Q: The target is a hydrocarbon binding protein from Methanobacteriaceae: MSEEEVQQITAAFLSETKDPVNIILTSVLMGFTNSLWRVSGEGSLGITRAFGEDLWNLIKVGSVMLGEEKDTSTPEKAMEFYAEYLGGYFSIADEIDFTVDNDTLKVQIKGCKLHHFTDYLEAKEVPRSVGCPMALSLIALMEDVTGEPFIMDSLESKDGNSEIVLKAL

The starting binder is an antibody Fv: VH: EVQLLESGGGLVRPGGSLRLSCAASEFTYILDLMVWVRQAPGKGLEWVSAIDHKTGKTYYADSVKSRFTISRDNSKNTLYLQMNSLRAEDTAVYYCARFTRHRGKLSSLWGRGTLVTVSS VL: QSVLTQPPSVSAAPGQKVAVSCSGSSSFMKTYDISWYQQLPGTAPKLLIYDDNKRPSGIPDRFSGSKSGTSATLGITGLQTGDEADYYCGTVSFSKRRMVFGGGTRLTVL

Backbone model:
Amino acid sequence: MSEEEVQQITAAFLSETKDPVNIILTSVLMGFTNSLWRVSGEGSLGITRAFGEDLWNLIKVGSVMLGEEKDTSTPEKAMEFYAEYLGGYFSIADEIDFTVDNDTLKVQIKGCKLHHFTDYLEAKEVPRSVGCPMALSLIALMEDVTGEPFIMDSLESKDGNSEIVLKAL
Amino acid sequence: EVQLLESGGGLVRPGGSLRLSCAASEFTYILDLMVWVRQAPGKGLEWVSAIDHKTGKTYYADSVKSRFTISRDNSKNTLYLQMNSLRAEDTAVYYCARFTRHRGKLSSLWGRGTLVTVSS
Amino acid sequence: QSVLTQPPSVSAAPGQKVAVSCSGSSSFMKTYDISWYQQLPGTAPKLLIYDDNKRPSGIPDRFSGSKSGTSATLGITGLQTGDEADYYCGTVSFSKRRMVFGGGTRLTVL
């Protein structure tokens, strides 16, 4: 929305991110997600839900290939795996905490390393439900393990800290 | 062979400070967590603090938050626990420990412990 | 109120078997894998069981673990006088970078 806000977020991203490969990969993700929303609007929702499914599958396959696989047969086990693999193995956040049952997932993320990407989407007025990889993959996780459809009930983010609430339909 | 060796315990008055050290070998695994665990005389085990080797981020039990600082000197492979504003309830044997998950297997290594006594 | 609750003591005769229980909320027990530690008198704890029922290398198979509902259980068969120790259940979380311990159970071999 605001050109000034987008410029500030882009400047913070470039100054705070030191790995050149991370800069270009995050920029690719920013550009693709924003252009998808700008061109397709609400029509992008089916595509980003498919992205979430593919991302969850890649997380599971990747864990097998790295020898880090765990039981994901229940919502509780799948969420502990997700938090340990993404939060522990890859350190994508300082902490991933959750409460879960068969019809509700609440996730609290502290110190998310993807915050520049999600801040950029917010400044461009892209709904977080369209572009947040954590939210999208968590929807797919819950649908995979429960067999029930899920929606994002809420997503709130500030300063790299997030709360995601998913509920069964 | 990996070994943990603690030092720095002793007697200190309330309000005082101590610095514990734990000599360790180099880490080679991604899921690797170094912790301090304490045990008050006649009591159970209580987790105190942890450090993530990859990021250097530190984590604390509520009972010690703001008073204790965990740190690591990577050049010396040494873990530290700086304990400030000590209280009588901090009296315990302090263990350093290392937990590693690799290829689905969990392993642990513990030091022998060092006694901290906080007393008038 | 401990997150994980253990009885303060158990006892059994040499050669017998014993079970040490560890209970927690349904949510906690469904979420986290339980580990067990042996602490012999005057020594540091040692990992006996992880992921509810797995033994680290070097732990004899007379030590076993299980979990059902809100309870986890450490089983010890063929009791020896050297098994007299404190036993703790707990968790290690690499996602939260913290541990939880039960209050401990003293095993006496009579």

How does it sit?

A: All structures and binding effects here are computed and would need confirming by experiment. Binder residues are marked HC (heavy chain) or LC (light chain) and numbered sequentially along each chain; unmarked residues are the target's.

The site is largely acidic. HC Lys57, HC Arg101 and LC Lys96 form salt bridges with Asp94, Glu84 and Asp97 respectively, while LC Asp33 pairs with Lys70 and Lys77. HC Ile30 and HC Leu31 rest against Tyr89.

Q: True or false: the LC F94Y, LC R97K variant would outperform the starting design.

A: False, it is predicted to underperform badly. LC Phe94 lay against Glu84, and LC Arg97 hydrogen-bonded to the Gly87 and Asp94 backbone; now the binder cannot be placed reliably. Lysine keeps the charge but may miss arginine's spread of hydrogen-bond donors.

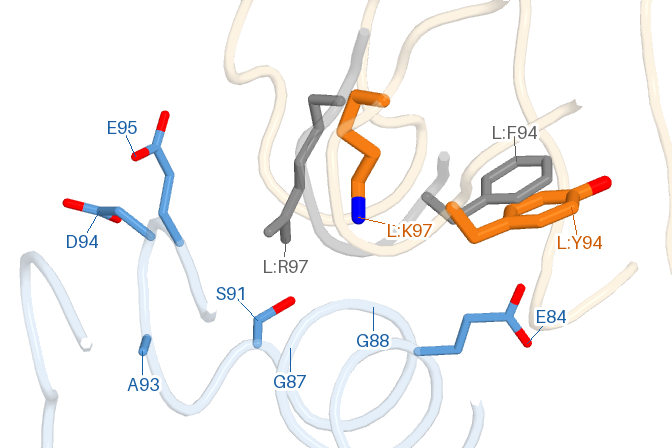
LC R97K and LC F94Y near Glu84, Gly87 and Asp94, with old side chains gray, new ones orange and target residues blue. Here and below, any dashes link polar atoms that lie close in one sampled model; the text counts only contacts that most of the models share.

Q: Describe how the HC L31R, HC K57H variant binds by comparison.

A: It is predicted to bind more tightly and becomes the running best. HC Arg31 keeps leucine's contact with Tyr89, but not Glu84 or Gly88. HC His57 touches Asp94 without the salt bridge. New hydrogen bonds elsewhere, from the HC Arg103 backbone to Glu68 and LC Ser93 to Glu84, may outweigh the losses.

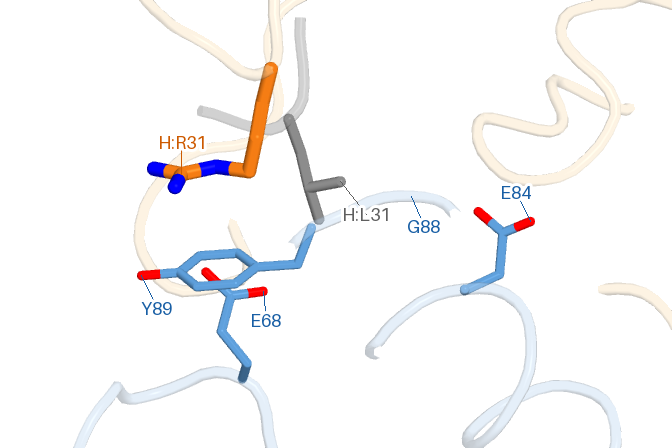
HC L31R near Glu68, Glu84, Gly88 and Tyr89.

Q: After LC D33G and LC R97N, does it bind more or less avidly?

A: Much less avidly, the prediction suggests, with no dependable pose. Glycine cannot make LC Asp33's salt bridges to Lys70 and Lys77, and asparagine probably cannot reach LC Arg97's partners, Ser91 and the nearby backbone. Either loss could be responsible.

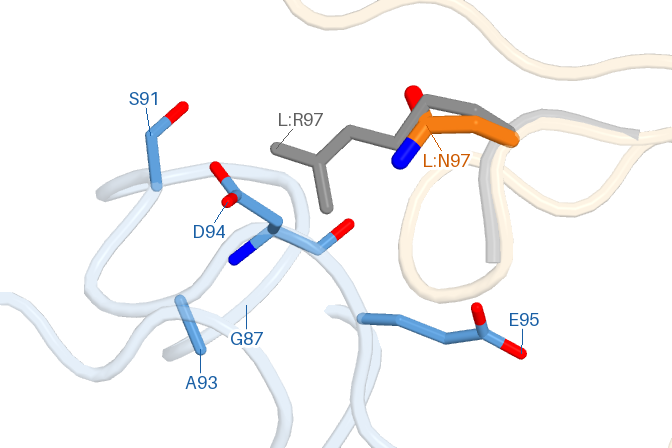
LC R97N overlaid on the earlier pose, near Gly87, Ser91 and Asp94.

Q: Do LC F94L and LC R97S give better affinity than the running best has?

A: No, far poorer predicted affinity, and the placement is uncertain. LC Phe94 bonded to Glu84 through its backbone, which leucine could also do, so suspicion falls on trading arginine's hydrogen-bond network for a short serine.

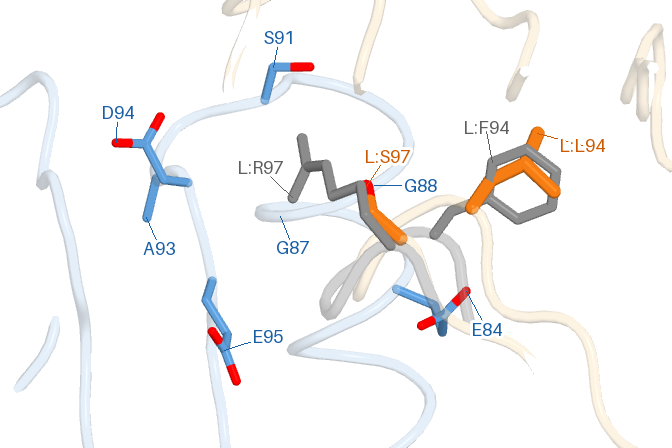
LC R97S and LC F94L overlaid on the earlier pose, near Glu84, Ser91 and Asp94.

Q: True or false: HC R103G with LC K30R would outperform the running best.

A: False, it is expected to fall far short. HC Arg103 hydrogen-bonded with Leu66 and Glu68, and LC Lys30 touched Glu76. Glycine may loosen the HC loop, but without a trustworthy pose the cause stays open.

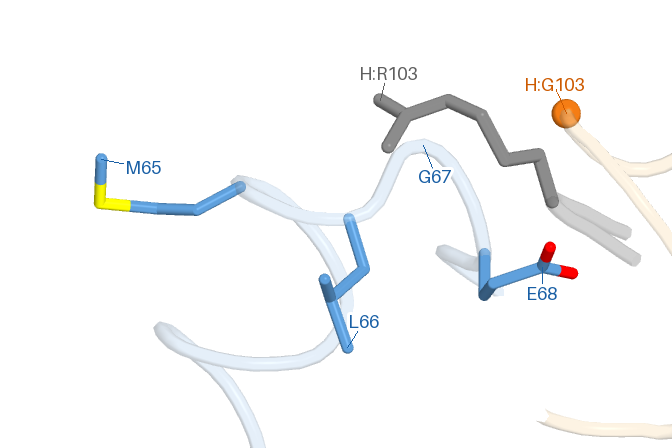
HC R103G near Leu66, Gly67 and Glu68.

Q: Describe how the HC H57S, LC S95K variant compares.

A: Modelled binding is much weaker, with no settled arrangement. HC His57 touched Asp94, while LC Ser95 nestled against Ala83, Glu84 and Gly87, hydrogen-bonding to Glu84 and the Ile96 backbone. Lysine may be too bulky there, despite the acidic surroundings.

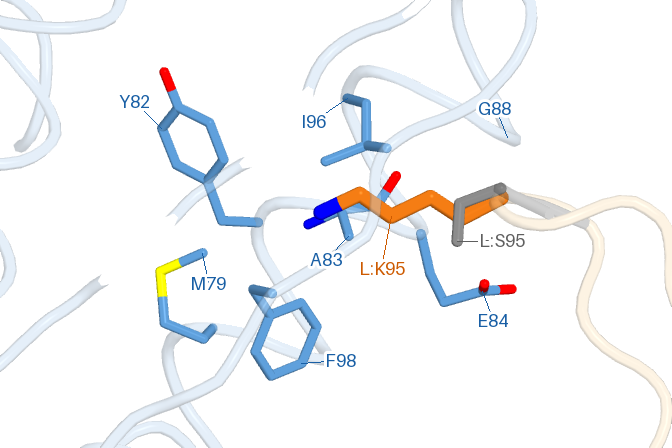
LC S95K overlaid on the earlier pose, near Ala83, Glu84 and Ile96.

Q: After LC T31R and LC R97N, is binding more or less avid?

A: Far less avid, by prediction, and no convincing complex forms. LC Thr31 lay against Phe98, where arginine may fit poorly, and shortening LC Arg97 again probably sacrifices its bonds to the target's backbone.

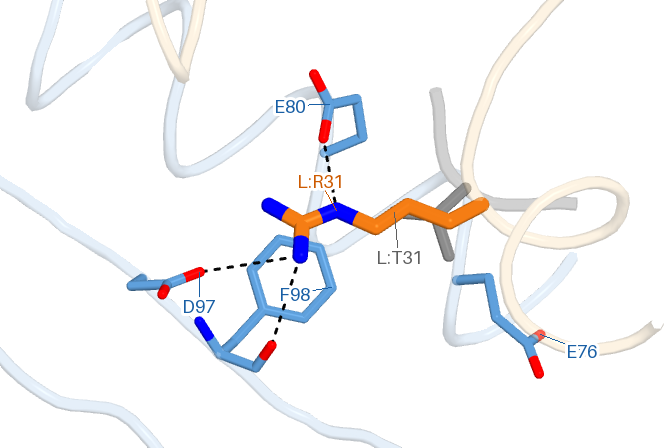
LC T31R near Glu76, Glu80 and Phe98.

Q: Do HC I30P and HC H57N improve affinity?

A: Yes, computed affinity is better, and both substitutions carry forward. Proline sits against Tyr89, which isoleucine had only grazed in the running best, and asparagine turns histidine's contact with Asp94 into a hydrogen bond. HC Arg31 also gains a salt bridge to Glu84. Any of these could contribute.

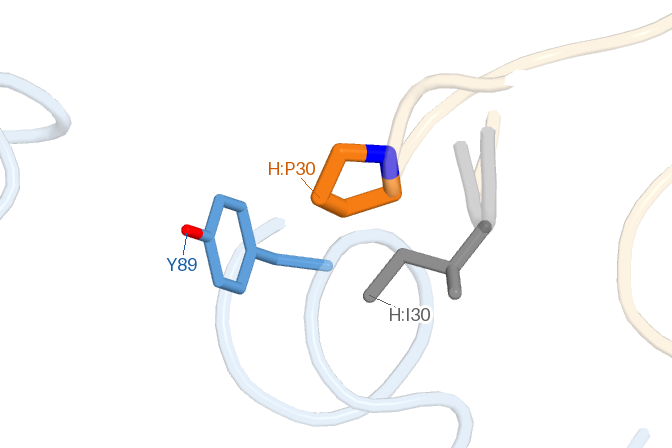
HC I30P beside Tyr89.

Q: True or false: HC N57V with LC Y32K would outperform the running best.

A: True, it is predicted to, and it becomes the running best. LC Lys32 keeps tyrosine's contact with Glu80 and adds a salt bridge. HC Val57 leans on Asp94 without the hydrogen bond, while HC Asp52 gains one to Ser91. The new charge pair plausibly helps, though neither substitution appears alone.

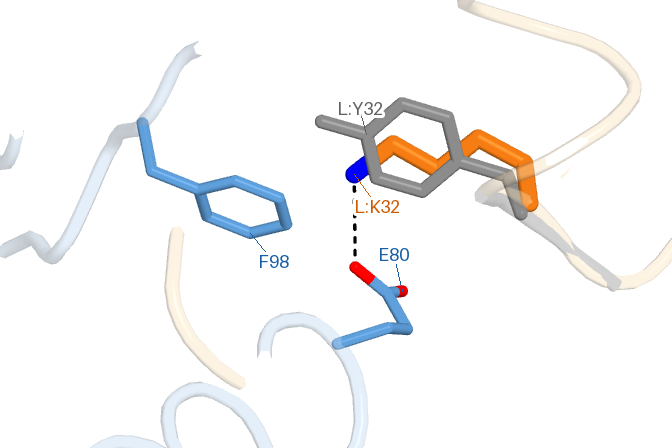
LC Y32K near Glu80 and Phe98.

Q: Describe how the HC R31E, LC R98N variant binds.

A: Much more weakly, according to the prediction. HC Arg31 paired with Glu68 and Glu84, and LC Arg98 with Glu95; neither replacement holds a lasting contact. The acidic surface probably repels glutamate, and neutral asparagine cannot form a salt bridge.

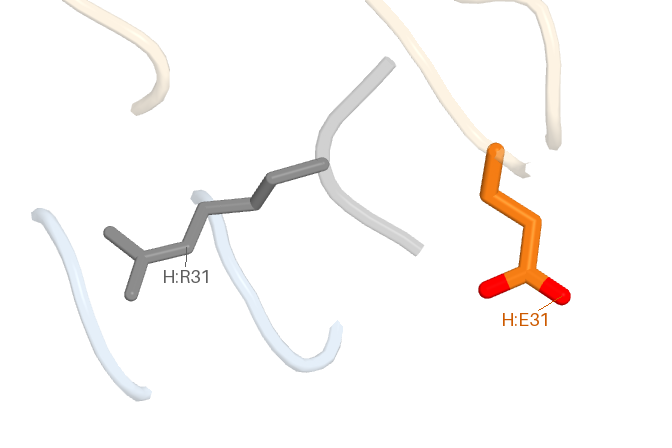
HC R31E, with the old binder overlaid on the new pose and no target residue close enough to draw.

Q: After HC Y59R and LC K96R, does it bind more or less avidly?

A: Much less avidly, as modelled. HC Arg59 pairs with Glu95, and LC Arg96 adds Glu80 and Glu84 to lysine's partner, Asp97. However, tyrosine's hydrogen bond to the Asp94 backbone disappears, as do HC contacts with Gly88, Tyr89 and Ser91. Extra salt bridges apparently cannot replace that fit.

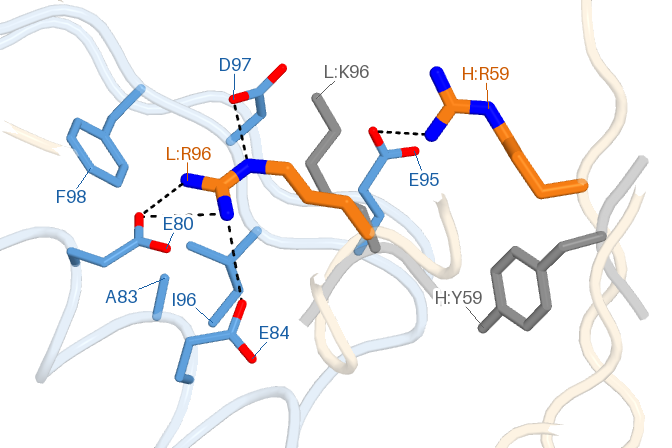
LC K96R and HC Y59R near Glu80, Glu84, Glu95 and Asp97.

Q: Do HC Y59F and HC R103Y give better affinity?

A: No, expected affinity is far poorer. Lacking tyrosine's hydroxyl, HC Phe59 loses the Asp94 backbone bond and only brushes Asp94 and Glu95. HC Tyr103 keeps its backbone bond to Glu68 and adds contact with Leu66, so the missing hydroxyl seems the likelier cause.

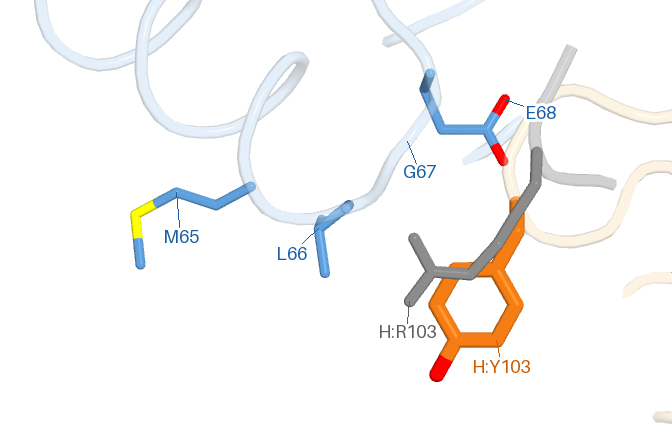
HC R103Y near Leu66, Gly67 and Glu68.

Q: True or false: HC K54N with LC S95Q would outperform the running best.

A: False, its computed binding is far weaker. HC Lys54 hydrogen-bonded to Ser91 and the Gly88 backbone, whereas the shorter asparagine hardly reaches Ser91. LC Gln95 touches more of the target but loses serine's side-chain bond to Glu84, and HC Arg31 loses its Glu84 salt bridge.

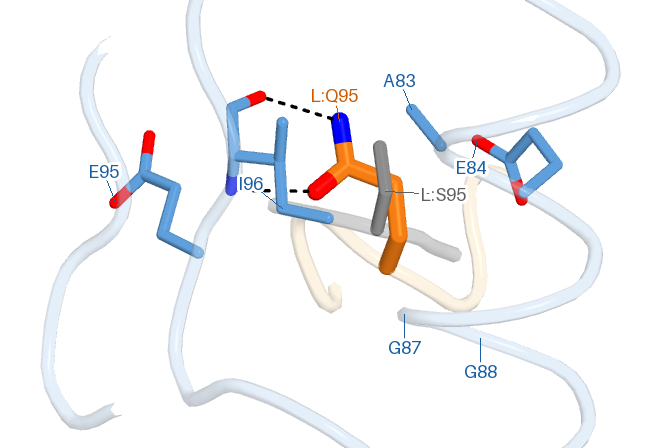
LC S95Q near Ala83, Glu84, Gly87 and Ile96.

Q: Describe how the LC S93G, LC R98K variant compares.

A: It is predicted to bind much more weakly, with no reliable placement. Glycine removes the hydroxyl that bonded to Glu84. Lysine could in principle keep LC Arg98's salt bridge to Glu95, but its reach and geometry differ.

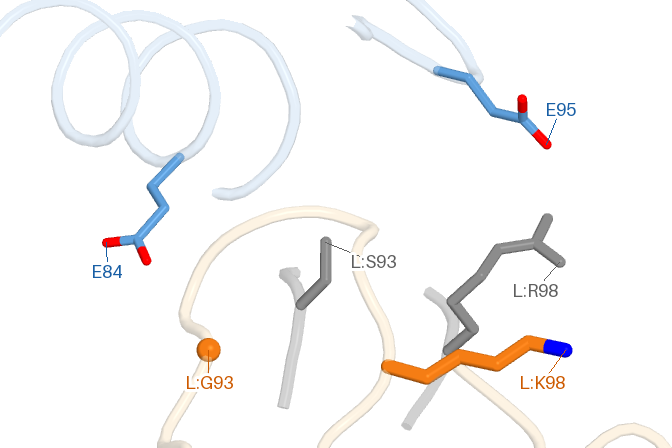
LC S93G and LC R98K near Glu84 and Glu95.

Q: After HC P30L and LC R98L, is binding more or less avid?

A: Far less avid in the prediction, which leaves the pose unresolved. LC Leu98 cannot pair with Glu95 as arginine did, and replacing rigid HC Pro30 may unsettle the loop against Tyr89.

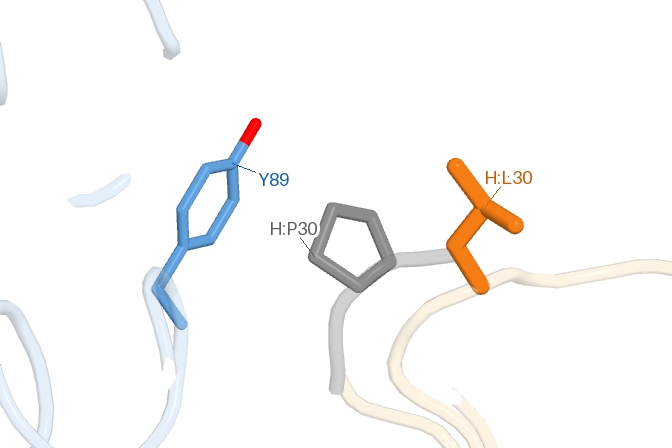
HC P30L overlaid on the earlier pose, beside Tyr89.

Q: Do HC R31V and LC F94W improve affinity?

A: No, modelled affinity is much poorer. HC Val31 gives up arginine's salt bridges and its contacts with Gly88 and Tyr89. LC Trp94 keeps the backbone bond to Glu84 and presses against it, but LC Ser93 loses its bond there. Losing arginine is a plausible cause, though tryptophan may contribute.

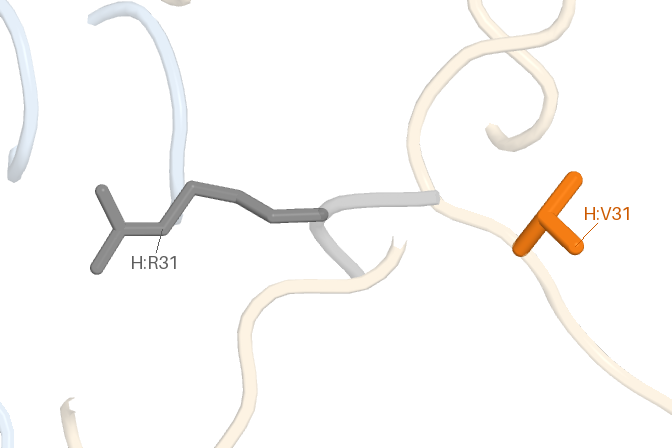
HC R31V, with the old binder overlaid on the new pose and no target residue near enough to show.

Q: Which design is best overall?

A: The one carrying HC I30P, HC L31R, HC K57V and LC Y32K, predicted to bind far better than the start: VH: EVQLLESGGGLVRPGGSLRLSCAASEFTYPRDLMVWVRQAPGKGLEWVSAIDHKTGVTYYADSVKSRFTISRDNSKNTLYLQMNSLRAEDTAVYYCARFTRHRGKLSSLWGRGTLVTVSS VL: QSVLTQPPSVSAAPGQKVAVSCSGSSSFMKTKDISWYQQLPGTAPKLLIYDDNKRPSGIPDRFSGSKSGTSATLGITGLQTGDEADYYCGTVSFSKRRMVFGGGTRLTVL

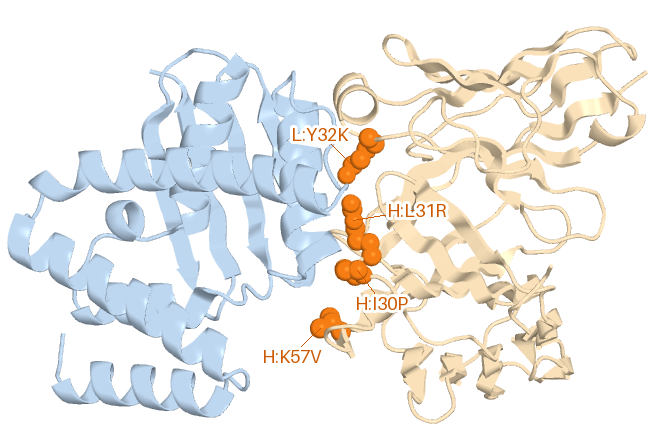
The final complex, with the target pale blue, the binder pale orange and side chains that differ from the start as orange spheres.

Q: What does this target want from a binder?

A: The predictions favor well-placed positive charges: HC Arg31 for Glu68 and Glu84, LC Lys32 for Glu80, LC Lys96 for Asp97 and LC Arg98 for Glu95. Acidic LC Asp33 answers Lys70 and Lys77.

They also favor precise hydrogen bonding, with long LC Arg97 and HC Lys54 and the HC Tyr59 hydroxyl reaching the target's backbone, and small LC Ser93 and LC Ser95 engaging Glu84. HC Pro30 suits Tyr89, while HC position 57 needs no charge.

Because substitutions come in pairs, individual roles remain inferences. Still, the predictions argue against replacing LC Arg97 or LC Arg98, even with lysine, removing HC Arg31's charge, enlarging LC Ser95, or adding salt bridges at the cost of existing hydrogen bonds.